Side-chain replacements in a minibinder against skeletal muscle troponin C

The target is troponin C from chordate skeletal muscle: LVLQTDQQAEARAFLSEEMIAEFKAAFDMFDADGGGDISTKELGTVMRMLGQNPTKEELDAIIEEVDEDGSGTIDFEEFLVMMVRQMKEDAKGKSEEELANCFRIFDKNADGFIDIEELGEILRATGEHVTEEDIEDLMKDSDKNNDGRIDFDEFLKMMEGVQ

The starting design is a minibinder of 91 residues: SRALARLFRREMAELRERFRRLAERYLADEDDDDDGGAAAAIRRLLRKLYQEMSHLIMAEALHAADNPAEFVAFYLAYKIEARRERRRAAQ

Modelled complex:
Amino acid sequence: LVLQTDQQAEARAFLSEEMIAEFKAAFDMFDADGGGDISTKELGTVMRMLGQNPTKEELDAIIEEVDEDGSGTIDFEEFLVMMVRQMKEDAKGKSEEELANCFRIFDKNADGFIDIEELGEILRATGEHVTEEDIEDLMKDSDKNNDGRIDFDEFLKMMEGVQ
Amino acid sequence: SRALARLFRREMAELRERFRRLAERYLADEDDDDDGGAAAAIRRLLRKLYQEMSHLIMAEALHAADNPAEFVAFYLAYKIEARRERRRAAQ
């Protein structure tokens, strides 16, 4: 059996049970008649209550996409898909902003790259035992140009959570 | 900084265990007579989800860190230790 990506199932797998319960509680505040749906007019308010801040353009695009039956309402499963999408976009933007700040700190000569020596200084400042072989291994997957230094895009790749 | 590193390790361990449970739930009864392609597809999906969720944990940690640059350094040290463990296990 091939488990194809079902957006609704994927969204639930992405979220912890505690987050789903929190999202359900907020959603239910706007499901006044208990029908299991909320008006798309309320979608922005519920999302902002849960810490998201979509732009008007983003919200309009979300509504057009999730309102598949044209009813002007959204059920909880559709809401979860949109919340997860917004969380991923928001987290990506926030993490890239913070990582850009870190990159500028690490790029001590401001040439737009972190080289092996700068990376070694960063790691040794933590007090952790790190060898040059360790640093080379870490850079191997990210240094596409194989020039012994990494730019910001390669730094972002290095920061990806790979197991 | 040690406290942050412990919290990060705990969060990553919990994520890894959550994915182990997901793999058991979806793979234990699904790889009988069908084909290896189904199991492979499920493994790819689970790896994708693990990477997406680990990125969320990273973003939350960066946002919460008093010193994001220091956290990044500890995170990179963690990745190095994980690579060392894989090399030892391969011997």

All structures and outcomes described here are computational predictions, judged at the interface and not measured. Initially, binder helix 2 lies against target E10, F14, K88, A91, S95 and L99. Helix 3 meets a hydrophobic surface that includes target F106, L138, F155 and M159, bordered by the acidic D134, D137 and D141. Each round alters the best design so far, called the baseline.

1. The first round replaces R with H at position 18, in binder helix 1, where the arginine has no steady target contact. The replacement is predicted to help binding, and H18 enters the baseline. The histidine makes no steady contact either. Elsewhere, binder Y50 gains contact with target V162, while binder K48 loses its salt bridge to target E10. The contacts do not readily explain the improvement.

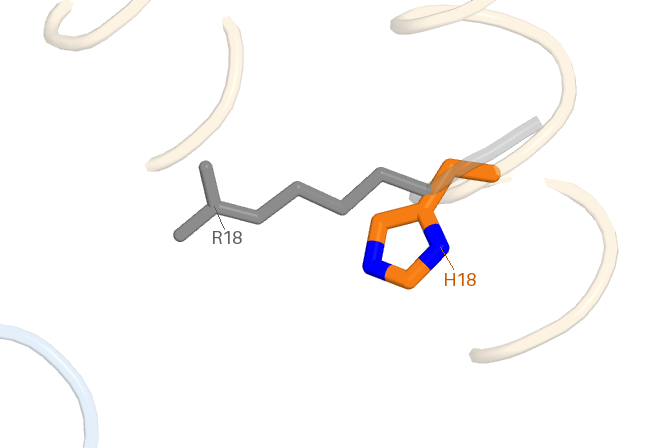
R to H at position 18, with the old binder laid onto the new pose and no target residue close enough to draw; close-ups show old side chains in gray, new ones in orange and target residues in blue. Dashes in these pictures mark polar contacts in a single prediction; only those that persist from model to model count as bonds in the text.

2. A to P at position 82 alters a helix 3 residue with no lasting hold on the target. The replacement is computed to be binding-neutral and is not retained. The proline also stays out of the interface, and only scattered contacts elsewhere change. Proline usually strains a helix, but no penalty is evident here.

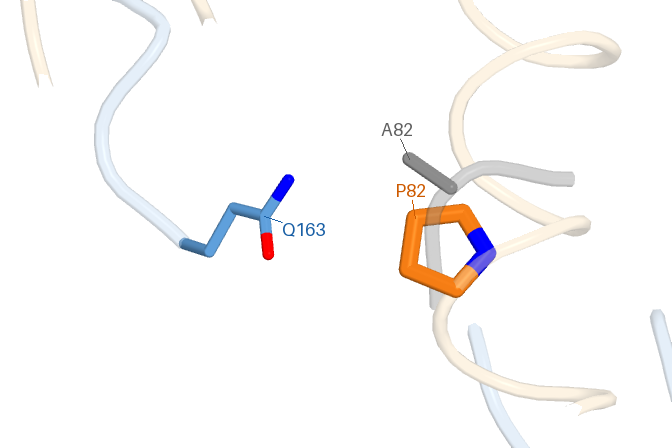
A to P at position 82, with target Q163.

3. This round combines P to S at position 68 with A to V at position 73, both in helix 3. P68 grazes target E98 and C102, and A73 grazes target I122, L123 and T126. Binding is expected to decrease, so the baseline stands. S68 only brushes C102, while V73 rests against target F106 and I122. The pose shifts, and binder I80 loses target L123. Valine may crowd the surface, or the helix may miss its proline; the paired test cannot distinguish these.

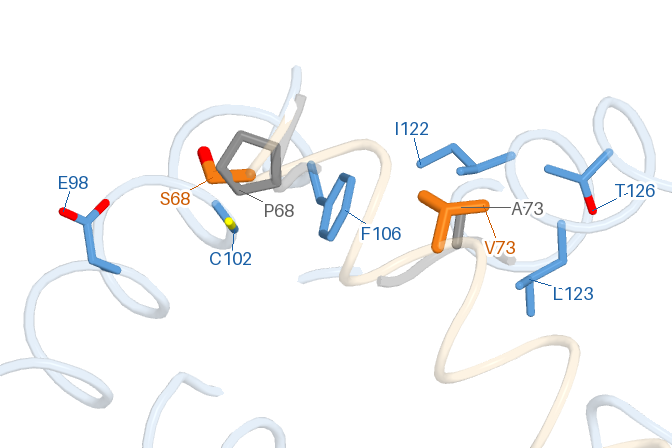
P to S at position 68 and A to V at position 73, with target E98, C102, F106, I122, L123 and T126.

4. L to N at position 62 concerns a helix 2 leucine lying against target S95, E98 and L99. The variant appears, in prediction, to bind far less strongly and is discarded. It cannot be placed on the target with confidence, so its contacts are unknown. A polar amide is probably a poor substitute for a hydrocarbon side chain next to L99.

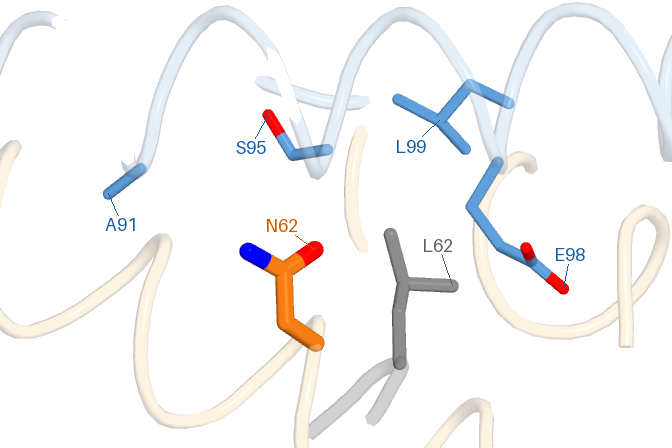
L to N at position 62, laid onto the earlier design's pose, with target A91, S95, E98 and L99.

5. A to M at position 59, in helix 2, is paired with A to P at position 69, in helix 3. A59 touches target A91, and A69 touches target I105 and F106. With both introduced, the computed verdict is improvement, and both are carried forward. M59 reaches target A91, K92 and S95, and P69 sits against target C102 and F106. Binder M12, Q51 and S54 also gain contacts at target G161 or V162. The larger nonpolar side chains plausibly fill space better, but this round credits neither individually.

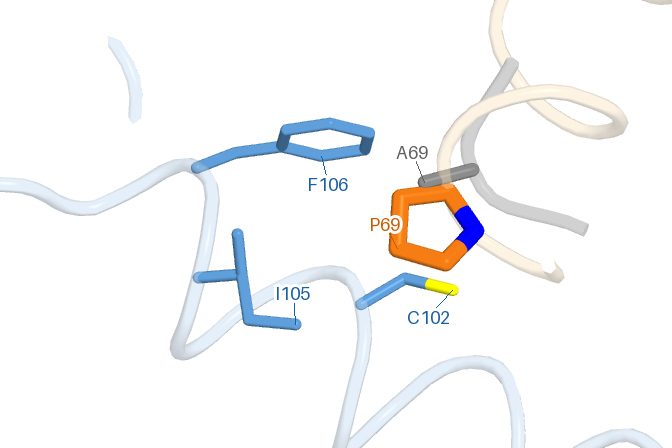
A to P at position 69, with target C102, I105 and F106.

6. H to R at position 18 restores the original residue where the histidine now forms a hydrogen bond with the backbone of target A13. Predicted affinity is essentially unchanged, and H18 stays. The arginine bonds to the backbone of both A13 and target L15, suggesting that either side chain can serve as a donor in this pose.

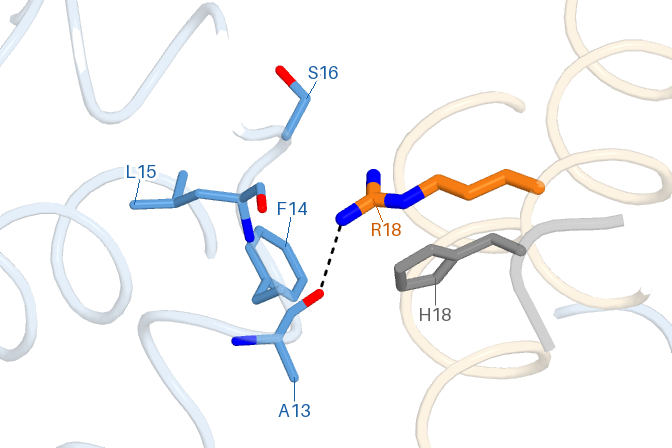
H to R at position 18, with target A13, F14, L15 and S16.

7. Consider next A to V at position 77, a helix 3 residue resting on target E128. It makes no appreciable difference to modelled binding and is not adopted. Valine keeps that contact. Binder F74 and L76 gain target T126 and L123, respectively, while binder L62 loses target S95. The extra bulk seems to be accommodated without net benefit.

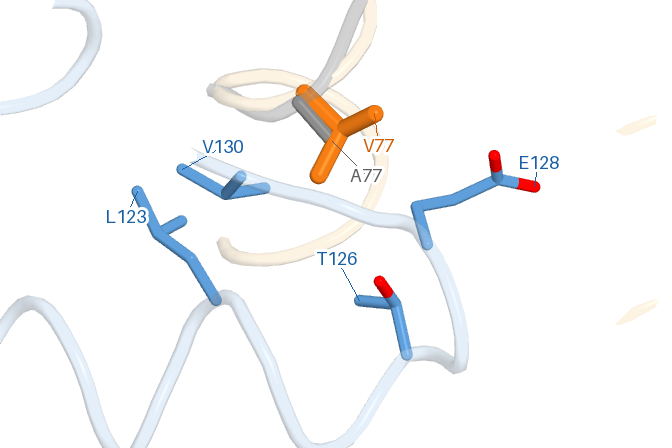
A to V at position 77, with target L123, T126, E128 and V130.

8. R to K at position 87 alters a residue late in binder helix 3 that forms a salt bridge with target D137. The exchange is neutral for predicted binding, and the arginine remains. Lysine preserves both the positive charge and the bridge, which would account for the result.

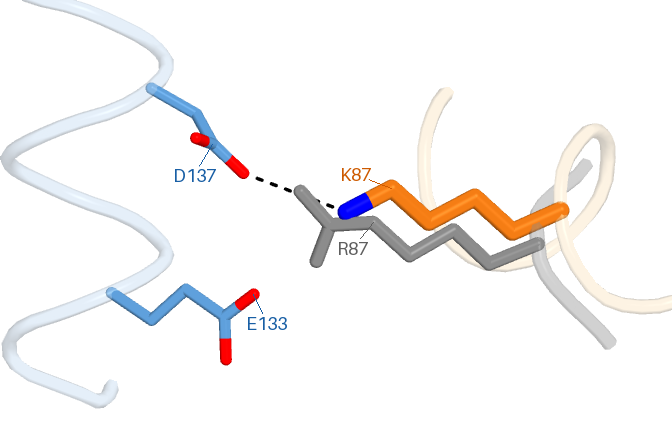
R to K at binder position 87, with target E133 and D137.

9. R to M at position 87 puts an uncharged side chain in place of the same binder arginine, the partner of target D137. Binding is expected to stay level, leaving the baseline as it is. The methionine has no stable target contact. The bridge therefore seems dispensable, perhaps because water competes well for charges at the edge of an interface.

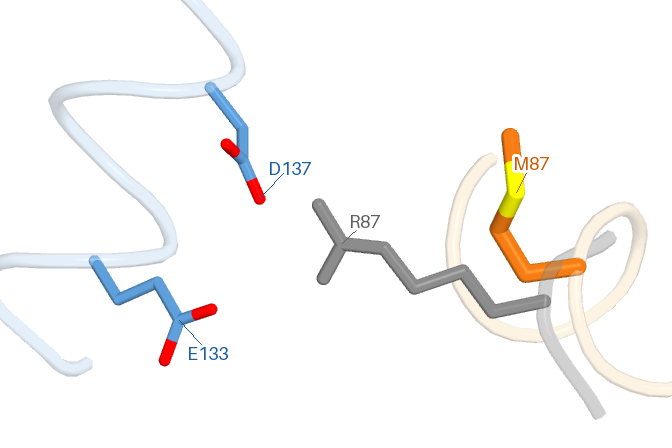
R to M at binder position 87, with target E133 and D137.

10. M to R at position 53 changes a helix 2 residue that leans on target F14. The model suggests stronger binding, and R53 joins the baseline. Arginine keeps the F14 contact, adds a hydrogen bond to that residue's backbone and reaches target M19. Binder L22 and L49 also meet target A13. The likely advantage is that arginine's hydrocarbon stem packs much as methionine does, while its tip donates a bond that methionine cannot.

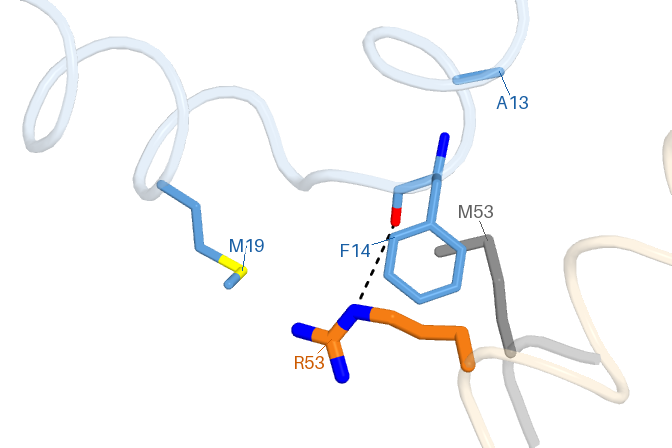
M to R at position 53, with target A13, F14 and M19.

11. E to W at position 81 accompanies R to L at position 84, both in helix 3. E81 has no consistent target partner, whereas R84 bonds to the backbone of target H129 and forms a salt bridge with target D134. The predicted result is severe impairment, and neither replacement is kept. No reliable pose emerges. Leucine cannot make the polar interactions of R84, which is a plausible cause, but the bulky tryptophan could also be responsible.

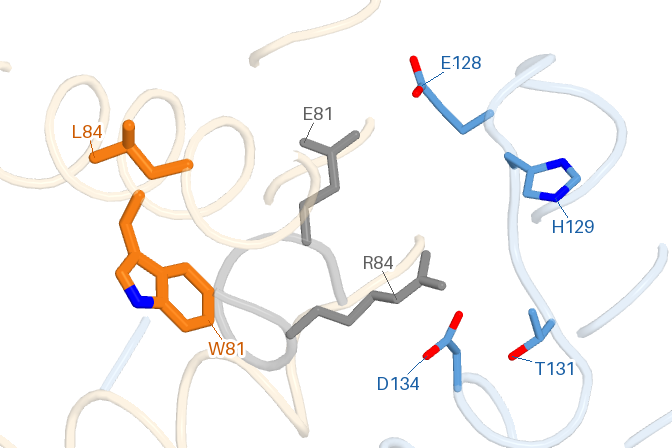
E to W at position 81 and R to L at position 84, laid onto the earlier design's pose, with target E128, H129, T131 and D134.

12. H to R at position 18 is tested again, now alongside R53. Here the histidine bonds to the backbone of target A13 and L15 and touches target S16. Predicted affinity falls sharply, so H18 is retained. The arginine merely skims S16, binder L49 loses target A13, and binder E52 loses contact with target F14 and K88. The contrast with round 6 suggests a dependence on context: with R53 engaging the same stretch of target, a second long, positive side chain may fit poorly.

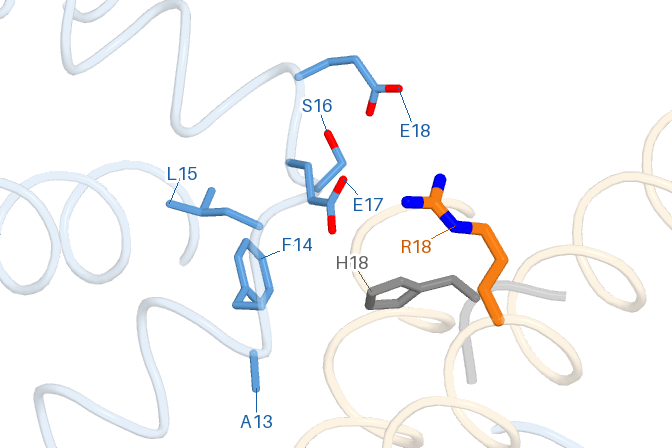
H to R at position 18, with target A13, F14, L15, S16, E17 and E18.

13. The next replacement is M to A at position 59, where the helix 2 methionine contacts target S95. It greatly weakens modelled binding, and M59 stays. Alanine still touches S95, but the pose moves, and binder M12, H18 and L22 lose contacts with target V162 or A13. Methionine may act as a spacer that holds the binder in register. This result isolates its contribution in the present baseline, while that of P69 remains unresolved.

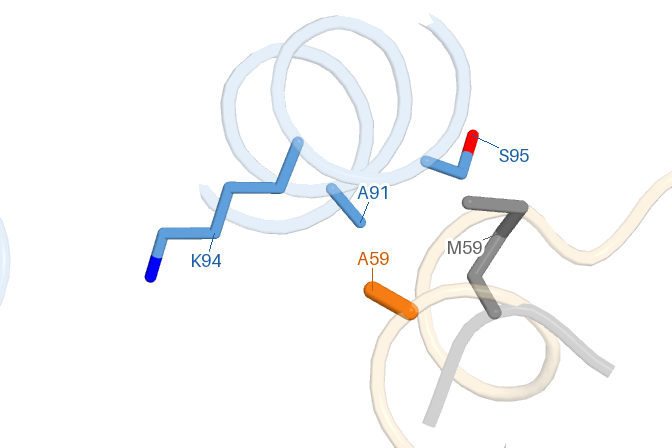
M to A at position 59, with target A91, K94 and S95.

14. R to A at position 10 shortens a binder helix 1 side chain that has no persistent target contact. The change is calculated to be neutral for binding and is not carried forward. Alanine likewise has no partner, although binder L62 gains target E98. The position probably lies too far from the target to matter.

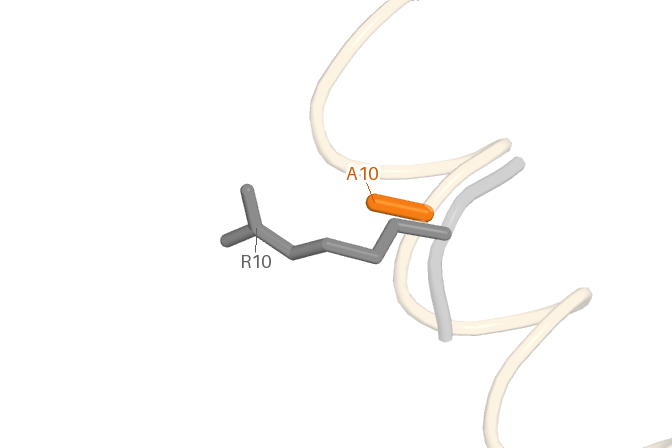
R to A at binder position 10, with no target residue close enough to draw.

15. K to L at position 79 replaces a helix 3 lysine that bonds to the backbone of target M158 and E160 and touches target V162. Binding is expected to decrease steeply, and the lysine is kept. Leucine settles against target L138 instead, while binder M12 and Y50 lose V162, and Y50 also loses target Q163. The lysine's amino group probably tethers the target's C-terminal tail through backbone carbonyls, which leucine cannot do.

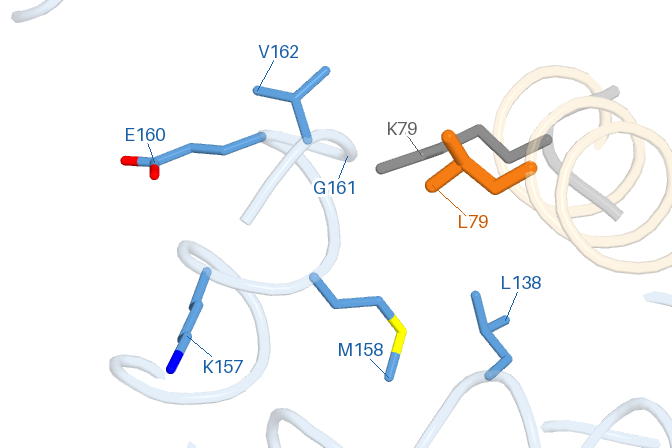
K to L at position 79, with target L138, K157, M158, E160, G161 and V162.

16. Y to R at position 26 alters a helix 1 tyrosine without a steady target contact. The variant seems, by computation, to bind much more weakly and is set aside. R26 bonds to the backbone of target A125 and T126, but in a shifted pose. Binder R6 and R43 form new salt bridges, while contacts from binder M12, H18 and L22 disappear. Tyrosine may support the binder's own fold, or arginine may favor a poorer arrangement; the contacts do not settle this.

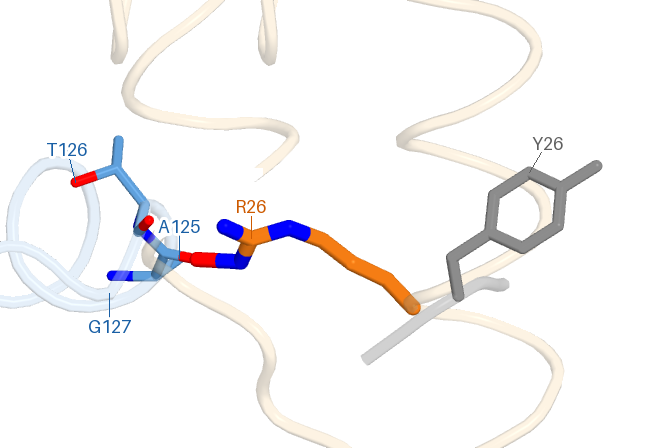
Y to R at position 26, with the old binder laid onto the new pose and target A125, T126 and G127 drawn.

The best design is that of round 10, carrying H18, R53, M59 and P69. Its modelled interface is confident, and it is predicted to bind far better than the start. Its sequence is: SRALARLFRREMAELREHFRRLAERYLADEDDDDDGGAAAAIRRLLRKLYQERSHLIMMEALHAADNPPEFVAFYLAYKIEARRERRRAAQ

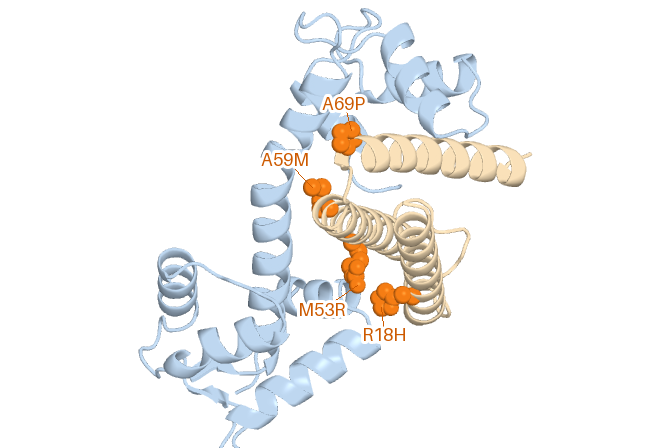
The final complex, with the target in pale blue, the binder in pale orange and side chains that differ from the start as orange spheres.

For this target, the predictions favor a nonpolar core bordered by hydrogen bond donors. On binder helix 2, they favor leucine at 62 against target L99 and the length of methionine at 59 beside target S95. On helix 3, P69, V72, L76 and I80 cover the hydrophobic surface around target F106, L138 and M159, although none is replaced on its own. At the margins, binder H18 and R53 engage the target backbone from A13 to L15, and K79 engages it at M158 and E160. Binder R84, facing target D134, is worth preserving on less direct evidence.

Binder positions 10, 77, 82 and 87 tolerate the replacements tried, without predicted gain. The predictions argue against asparagine at 62, alanine at 59, leucine at 79, arginine at 26 and arginine at 18 alongside R53, as well as the pairs S68 with V73 and W81 with L84. New polar contacts appear to be of little use when they come at the cost of the established pose.